Researcher: This site on bacterial methylenetetrahydrofolate reductase is mostly helix, with long, charged side chains standing around small hydrophobic ones, so a nanobody has to accommodate both kinds of chemistry at close quarters.

The target is: MAAGADFVTTQLFLDNEDYFRFVDRARAAGVTVPILPGIMPVLSLKQARNFCGFCKARIPDALVRELEACGPDEEAQRKVGVSWAVRQAKGLVARGAPGYHVYILNKAESAVELFAALRA

The starting nanobody is: QVQLVESGGGLVQAGGSLRLSCAASGRISSDDAMGWFRQAPGKEREFVAVVLLFYGSTDYAHSVKGRFTISRDNAKNTVYLQMNSLKPEDTAVYYCAVYRYLPYGGVRYYWGQGTQVTVSS

Co-folded model of the target and the binder:
Amino acid sequence: MAAGADFVTTQLFLDNEDYFRFVDRARAAGVTVPILPGIMPVLSLKQARNFCGFCKARIPDALVRELEACGPDEEAQRKVGVSWAVRQAKGLVARGAPGYHVYILNKAESAVELFAALRA
Amino acid sequence: QVQLVESGGGLVQAGGSLRLSCAASGRISSDDAMGWFRQAPGKEREFVAVVLLFYGSTDYAHSVKGRFTISRDNAKNTVYLQMNSLKPEDTAVYYCAVYRYLPYGGVRYYWGQGTQVTVSS
């Protein structure tokens, strides 16, 4: 680790395995600073596809299935998005990520619920 | 504050199976996770498997995925590691852990004493 506190943050990852594979590749290429994964509670499957297309993040099949199970219920989809982000964040730390960075794009309620769940 | 007792380790031939158990006592929150790490001689302790207690979600190190399964007994704060298709490289001391999540992304670990798993060829 270089002197001083240097970090990099990643683009959004919705699958923790993609983050850890990215870290392995970064370390092999000589990156030595902490690499903070980016996460975001998605609002819906539609929003996830739109944003993930822009940032080239893969949407895990399990997340797609959970969102589809909600049907057109936008609030149910939002709750799934929050729950998925909580599960992601706890899993990242459990597997040794140094922490995570939360992207807050467009829904304060989801961000508040996410932070409340992670604080508990 | 938290006490962990592992059991189930031993000697097994390659291709065999073992089941590890970890009983936790003391203060365990539904917000905690429980899991397993291992340390082979001369190597750093490495992550093996985790279960989030509230959500039931599990995750695994890539090297054990498909061969190991973590499970829990919700009533007893006990987790199990079913280890199938064991290989000599799985030889290590296996440690049970409780992950106490802290505000802002930190984790405090509580560790067991470890149980030896030896896989002979």
């Amino acid at each position: 680790m270089a002197a001083g506190a240097d970090f990099v943050t990643t683009q959004l990852f919705l699958d923790n395995e993609d983050y850890f594979r990215f870290v392995d590749r970064a370390r092999a290429a000589g990156v030595t600073v902490p690499i903070l994964p980016g996460i975001m509670p998605v609002l819906s499957l539609k929003q996830a596809r739109n944003f993930c297309g822009f940032c080239k993040a893969r949407i895990p099949d399990a997340l797609v299935r959970e969102l589809e199970a909600c049907g057109p219920d936008e609030e149910a989809q939002r709750k799934v998005g929050v729950s998925w982000a909580v599960r992601q964040a706890k899993g990242l730390v459990a597997r040794g990520a140094p922490g995570y960075h939360v992207y807050i794009l467009n829904k304060a309620e989801s961000a508040v619920e996410l932070f409340a769940a992670l604080r508990a | 504050q938290v006490q962990l007792v592992e059991s189930g380790g031993g000697l097994v031939q390659a291709g065999g199976s073992l089941r590890l158990s970890c009983a936790a006592s003391g203060r365990i929150s539904s917000d905690d996770a429980m899991g397993w790490f291992r340390q082979a001689p001369g190597k750093e302790r490495e992550f093996v498997a985790v279960v989030l207690l509230f959500y039931g979600s599990t995750d695994y190190a890539h090297s054990v995925k498909g061969r190991f399964t973590i499970s829990r007994d919700n009533a007893k704060n006990t987790v199990y590691l079913q280890m199938n298709s064991l290989k000599p490289e799985d030889t290590a001391v296996y440690y049970c852990a409780v992950y106490r999540y802290l505000p802002y992304g930190g984790v405090r670990y509580y560790w067991g004493q470890g149980t030896q798993v030896t896989v002979s060829s």

Modeller: Every structure and binding effect here comes from computation rather than measurement. Numbering is sequential along each chain, without an antibody scheme, and swaps are always in the binder.

Researcher: Characterise the effect of Tyr101Trp + Gly105Ala, in CDR3. Tyr101 lies against target Lys90 and Val93 and hydrogen-bonds to the Lys90 backbone, while Gly105 grazes target Val93 and Tyr100.

Modeller: Neutral: predicted binding is about the same, so the start remains the running best. Trp101 keeps the packing without the hydrogen bond, and Ala105 makes no lasting contact. That bond may be dispensable while an aromatic ring remains.

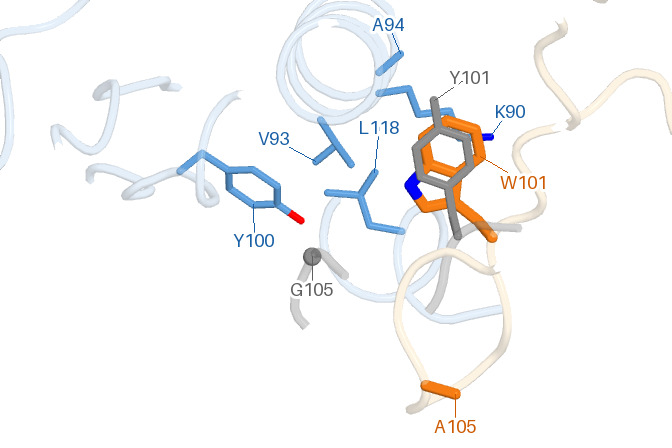
Tyr101Trp + Gly105Ala near target Lys90, Val93 and Tyr100, with old side chains gray, new ones orange and target residues blue. Here and below, any dashes link polar atoms that lie close in one sampled model; a bond that most other predictions lack is treated as absent in the text.

Researcher: Would Tyr99Lys + Arg108Glu, also in CDR3, raise or lower binding? Tyr99 rests on target Ala94, and Arg108 has no regular partner.

Modeller: Lower it, the prediction says, so neither swap stays. The variant finds no reliable placement. Putting a charge against alanine's methyl group may be costly, though either swap could be responsible.

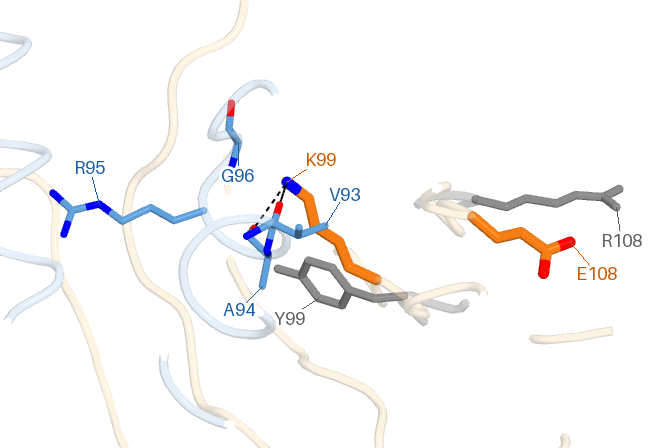
Tyr99Lys + Arg108Glu near target Val93, Ala94 and Arg95.

Researcher: Predict how Ser57Leu + Asp59Tyr, in CDR2, shifts affinity. Ser57 brushes target Arg87, and Asp59 lies against target Arg95, forming a salt bridge.

Modeller: Downward; computed affinity drops, and the pair is discarded. The binding geometry becomes uncertain. Two bulky, uncharged side chains plausibly suit these arginines less well than the small polar ones do.

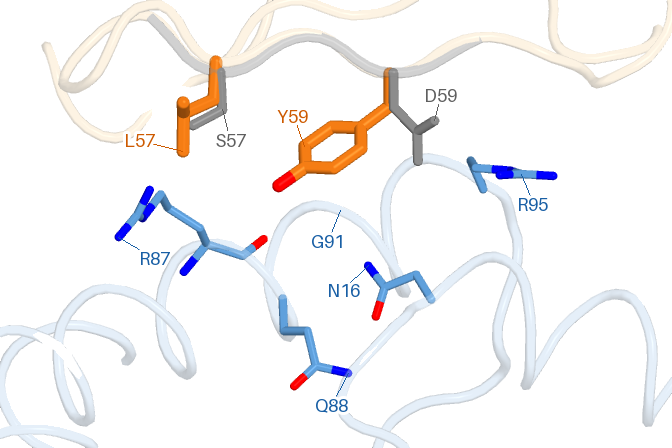
Ser57Leu + Asp59Tyr laid onto the earlier design's pose, near target Arg87 and Arg95.

Researcher: Quick check on Tyr109Arg, where the CDR3 tyrosine only skims target Val93 and Ala94: gain, loss, or wash?

Modeller: A large predicted gain, making this the running best. Arg109 hydrogen-bonds to the backbone of target Val93. Carbonyls near a helix end are often free to accept hydrogen bonds, which probably suits a long, positive donor.

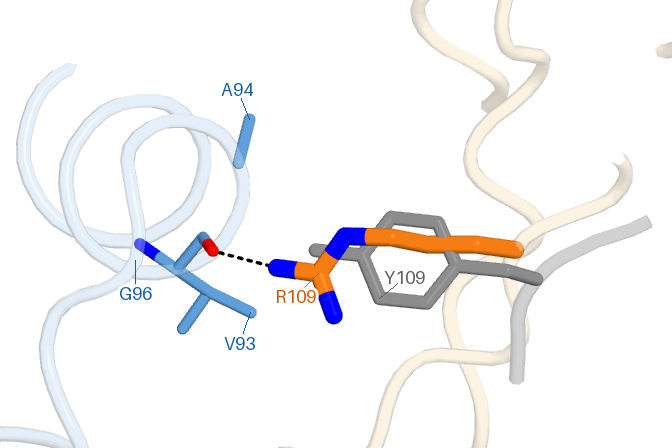
Tyr109Arg beside target Val93, Ala94 and Gly96.

Researcher: Binder Asp31, in CDR1, now has only slight contact with target Lys90. After Asp31Met, does the nanobody bind more or less avidly?

Modeller: Less avidly in the model, so Asp31 stays. Methionine finds no stable contact, although binder His62 gains a hydrogen bond to target Glu17. Losing a negative charge near the lysine may be the cost.

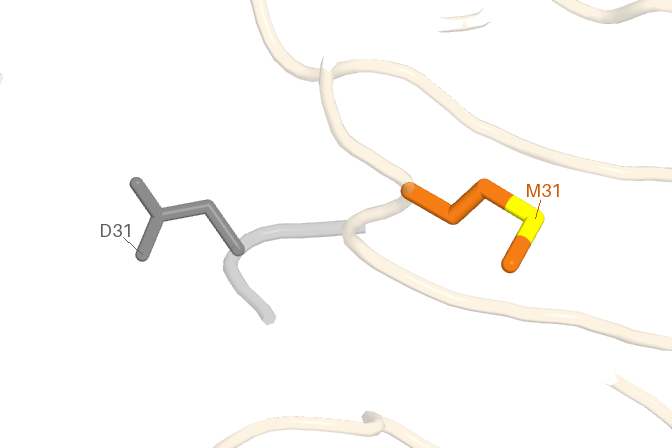
Asp31Met, with the old binder laid onto the new pose and no target residue near enough to draw.

Researcher: What is the effect of Asp59Gln + Val107Tyr? Asp59 pairs with target Arg95 but sits near the like charge of target Glu17. Val107, in CDR3, leans on target Val93.

Modeller: Unfavourable: predicted binding suffers, and both are dropped. Gln59 packs against and hydrogen-bonds to target Asn16 and Arg95, and Tyr107 still meets Val93. However, binder Arg109 loses its backbone bond, perhaps because the larger ring crowds it.

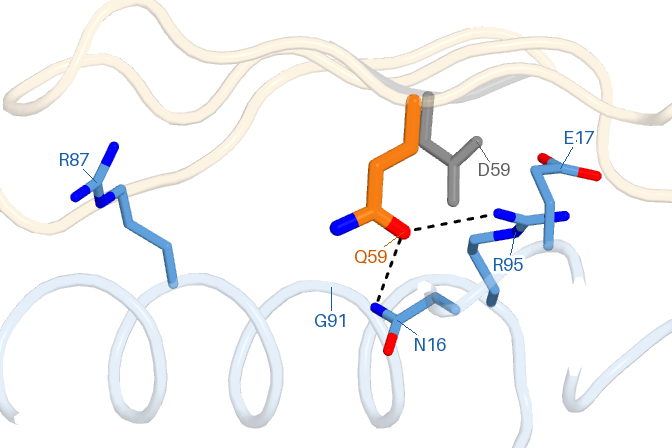
Asp59Gln among target Asn16, Glu17 and Arg95.

Researcher: Would Tyr101Arg raise or lower binding? It replaces the ring that covers target Lys90 and Val93 and bonds to the Lys90 backbone.

Modeller: It is expected to lower it sharply, so Tyr101 stays. No dependable pose emerges. A ring can lie along the hydrocarbon parts of lysine and valine, whereas arginine probably brings unwelcome positive charge.

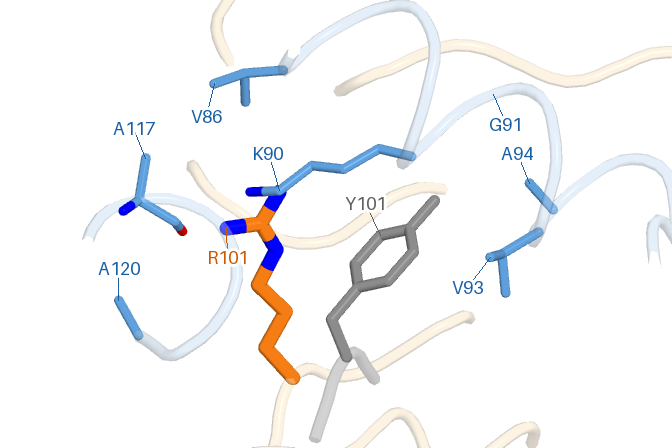
Tyr101Arg laid onto the earlier design's pose, near target Lys90, Val93 and Ala94.

Researcher: Which way does Asp59Gly shift affinity? It removes the carboxylate that pairs with target Arg95 and lies near target Glu17.

Modeller: Downward, by prediction, and Asp59 is retained. Glycine makes no consistent contact. Relieving the repulsion apparently does not repay the loss of a polar partner for Arg95.

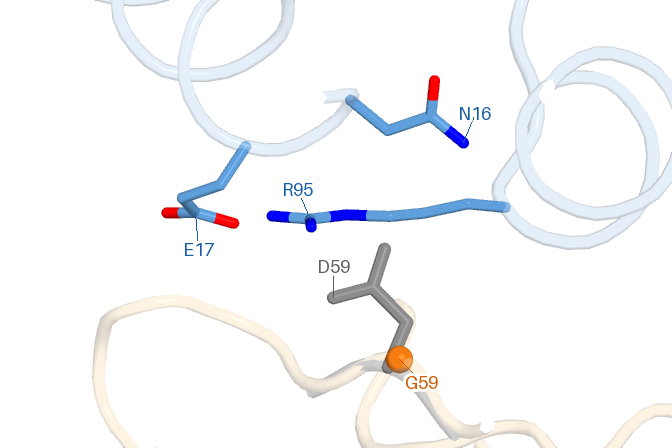
Asp59Gly near target Asn16, Glu17 and Arg95.

Researcher: Asp32Gln + Ser57Asp: gain, loss, or wash? Asp32, in CDR1, has no settled contact, and Ser57 just reaches target Arg87.

Modeller: A computed gain, and both join the running best. Asp57 packs against Arg87 and forms a salt bridge, while Gln32 remains unengaged. The new charge pair is the likelier cause, though this variant does not separate the swaps.

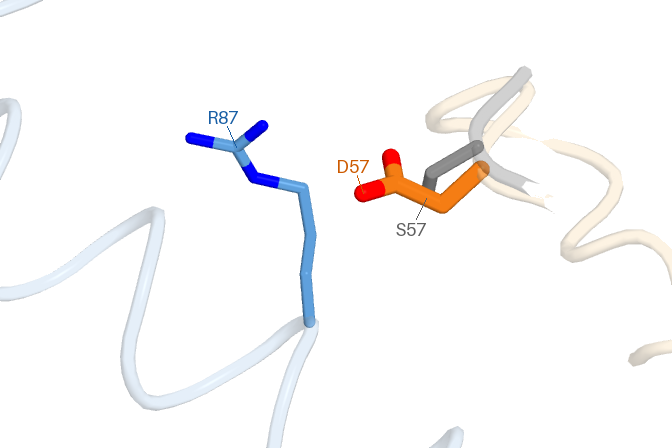
Ser57Asp beside target Arg87.

Researcher: In this running best, Arg109 only grazes target Val93, Ala94 and Gly96. After the reversal Arg109Tyr, is binding more or less avid?

Modeller: Far less avid, as modelled, so Arg109 stays. Tyrosine lightly touches Val93 and Ala94, and these contacts do not explain so large a difference. Arginine's charge may favour the helix end even without a steady hydrogen bond.

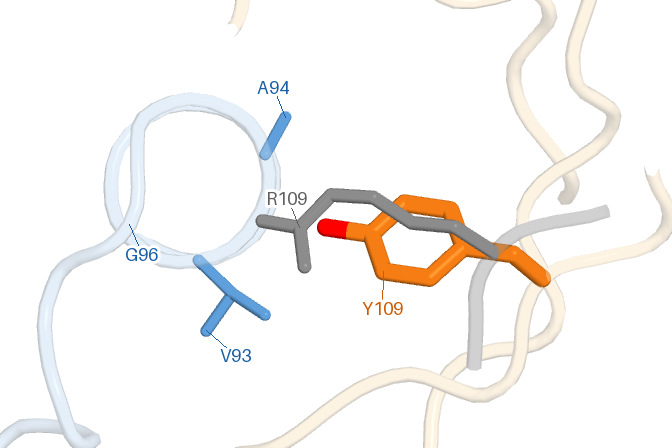
Arg109Tyr near target Val93, Ala94 and Gly96.

Researcher: Characterise Val50Thr, at a CDR2 position that sits against target Ala94.

Modeller: Unfavourable: computed binding weakens, and Val50 is kept. Threonine hardly reaches Ala94. It is about valine's size but trades a methyl for a hydroxyl, probably a poorer match for this nonpolar spot.

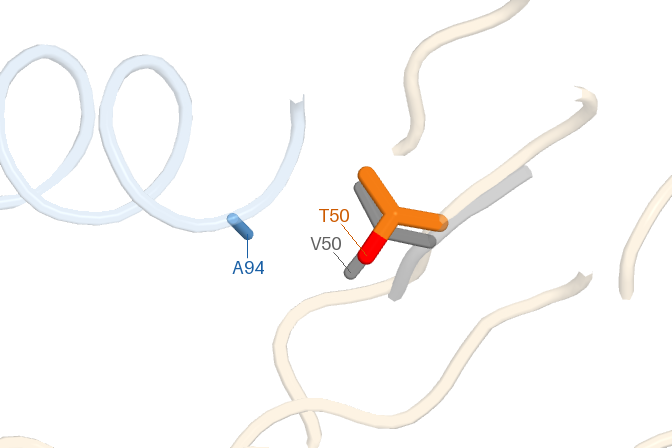
Val50Thr beside target Ala94.

Researcher: Asp57 lies along target Arg87 in a salt bridge. Should Asp57Asn raise or lower binding?

Modeller: Lower it, according to the model, so Asp57 stays. Asparagine preserves the packing but loses the salt bridge. With shape nearly unchanged, this points to the negative charge as the useful feature.

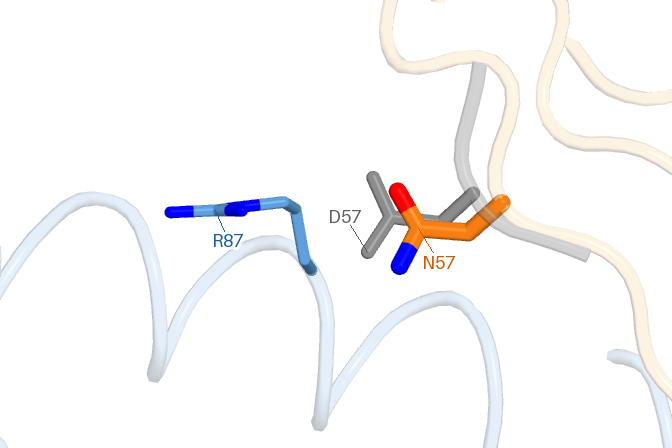
Asp57Asn beside target Arg87.

Researcher: Predict the direction for Tyr55Trp + Gly105Leu. Tyr55, in CDR2, rests on target Val86 and Arg87, while Gly105 skims target Val93, Pro98, Gly99 and Tyr100.

Modeller: Downward; predicted affinity falls, and neither is kept. Yet Trp55 adds target Lys90, and Leu105 contacts target Ala89, Lys90, Val93, Tyr100 and Leu118. Binder His62 reaches target Arg21, and binder Tyr104 meets target Arg119 and forms a backbone hydrogen bond with Leu118. The added contacts do not explain the loss, though loop strain is possible.

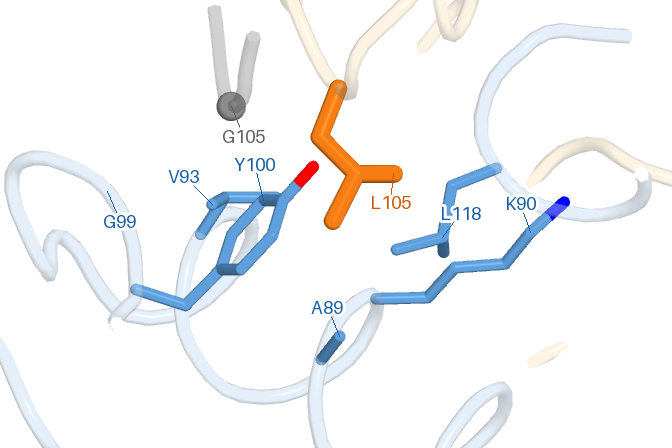
Gly105Leu among target Ala89, Lys90, Val93, Tyr100 and Leu118.

Researcher: Gain, loss, or wash for Tyr99Ile + Pro103Gly, in CDR3? Tyr99 touches target Ala94 and now hydrogen-bonds to its backbone. Pro103 has no persistent contact.

Modeller: A predicted gain, and both carry forward. Ile99 still covers Ala94, and Gly103 brushes target Leu118 and Arg119. The backbone of binder Gly105 gains a hydrogen bond to target Tyr100, and binder Arg109 gains one to the Ala94 backbone. Meanwhile, binder Asp31 loses its backbone bond to target Lys90, and binder Val50 its packing on Ala94. A smaller hydrophobe, a more flexible loop, or both may let CDR3 settle better.

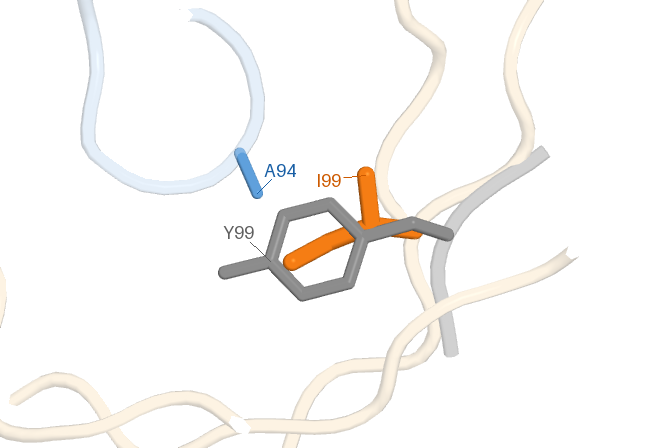
Tyr99Ile beside target Ala94.

Researcher: Asp59 still packs against and pairs with target Arg95, close to target Glu17. After Asp59Ser, is binding more or less avid?

Modeller: Apparently neither; modelled binding looks unchanged, and Asp59 remains. Serine hydrogen-bonds to Arg95 without putting a charge near Glu17. That trade may break even, whereas glycine offers no replacement bond.

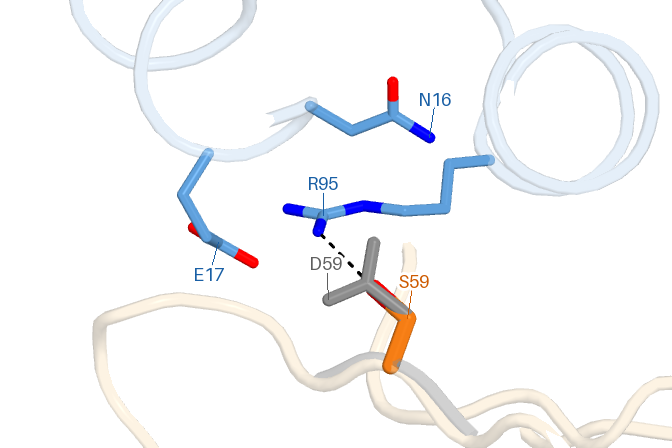
Asp59Ser near target Asn16, Glu17 and Arg95.

Researcher: Characterise Tyr101Leu + Arg109Gln. Tyr101 covers target Lys90 and Val93 and bonds to the Lys90 backbone, while Arg109 bonds to the backbones of target Val93 and Ala94.

Modeller: Strongly unfavourable in the prediction, so both are rejected. Leu101 contacts Lys90 and Ala94 without a hydrogen bond, and Gln109 disengages. Binder Gly105 loses its bond to target Tyr100, although binder Leu52 reaches target Gly91 and binder Tyr55 bonds to Lys90. CDR3 probably loses its hold on the helix end, but each swap's share is unknown.

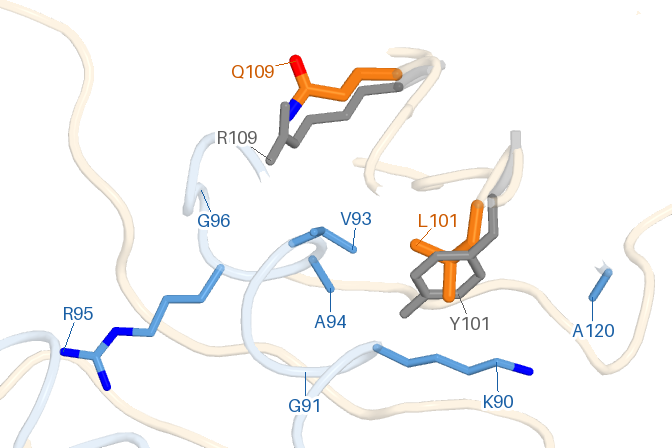
Tyr101Leu + Arg109Gln near target Lys90, Val93 and Ala94.

Researcher: Would Leu52Lys + Asp57Tyr raise or lower binding? Leu52, in CDR2, nestles against target Arg87 and Lys90, and Asp57 pairs with Arg87.

Modeller: Lower it greatly, by prediction, and the running best stands. The variant has no well-defined pose. Adding a positive charge while removing a negative one probably sets CDR2 against this basic patch.

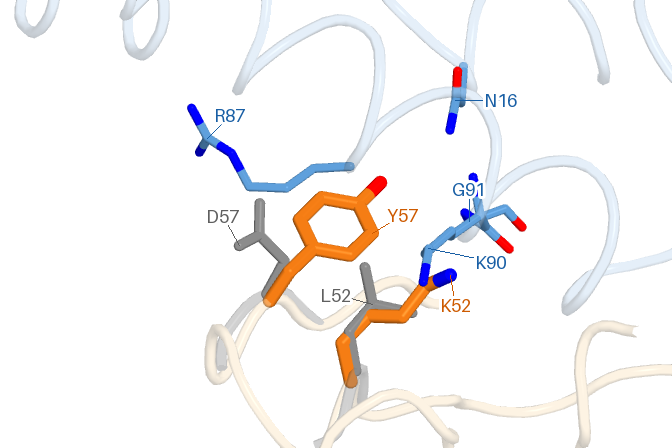
Leu52Lys + Asp57Tyr laid onto the earlier design's pose, near target Arg87 and Lys90.

Researcher: Which way does Leu52Ala + Tyr104Ser move affinity? Leu52 has those same contacts, and Tyr104, in CDR3, lightly touches target Tyr100, Leu118 and Arg119.

Modeller: Steeply downward in the model, so neither is adopted. Ala52 loses steady contact, and Ser104 only grazes target Tyr100. Binder Tyr55 and Asp57 lose their packing on target Val86 and Arg87 respectively, though binder Tyr101 gains target Ala94. Leucine's bulk may support the surrounding CDR2 contacts, but losing Tyr104 could also matter.

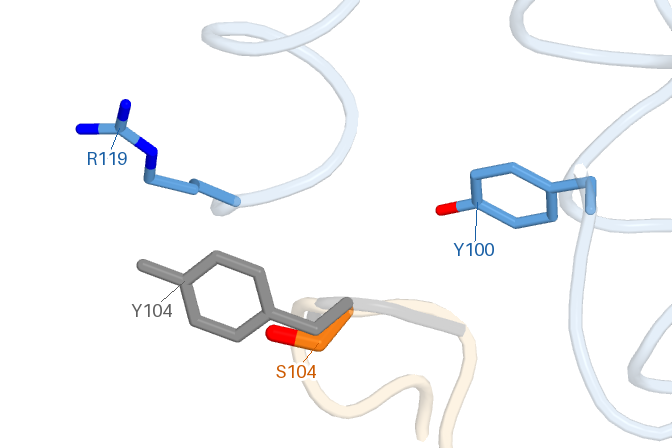
Tyr104Ser near target Tyr100 and Arg119.

Researcher: Which design is best overall?

Modeller: The one carrying Asp32Gln + Ser57Asp + Tyr99Ile + Pro103Gly + Tyr109Arg. It is predicted to bind far better than the start, with a confidently modelled interface.

Its sequence is: QVQLVESGGGLVQAGGSLRLSCAASGRISSDQAMGWFRQAPGKEREFVAVVLLFYGDTDYAHSVKGRFTISRDNAKNTVYLQMNSLKPEDTAVYYCAVIRYLGYGGVRRYWGQGTQVTVSS

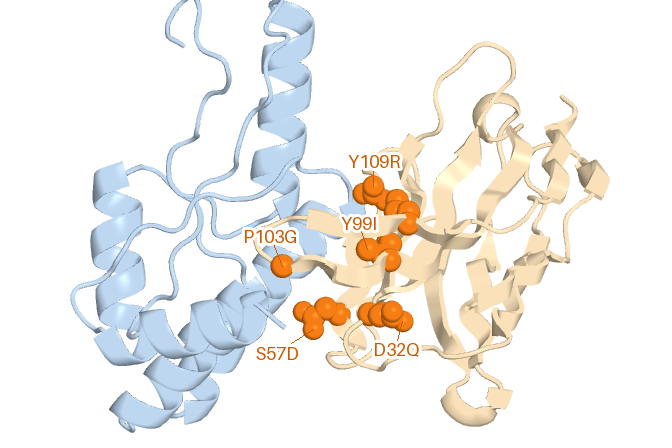
The whole final complex, with the target pale blue, the binder pale orange and side chains that differ from the start as orange spheres.

Researcher: What does this target want from a binder?

Modeller: The predictions favour nonpolar packing along the helix from target Val86 to Arg95, with polar partners at its edges. The clearest preference is arginine at binder position 109, facing the backbone of target Val93 and Ala94. Binder position 101 appears to want an aromatic ring over target Lys90 and Val93, and position 57 a negative charge for target Arg87. At binder position 59, either aspartate or serine serves target Arg95.

The favoured design also keeps binder Leu52 and Tyr55 against target Arg87 and Lys90, binder Ile99 on target Ala94, and binder Val107 on target Val93. The predictions argue against positive charge at binder position 101 and, on evidence from paired swaps only, at 52 and 99. They also disfavour threonine at 50, methionine at 31 and glycine at 59. Enlarging 55 and 105 together adds contacts yet lowers predicted binding, so a bigger interface is not by itself a better one.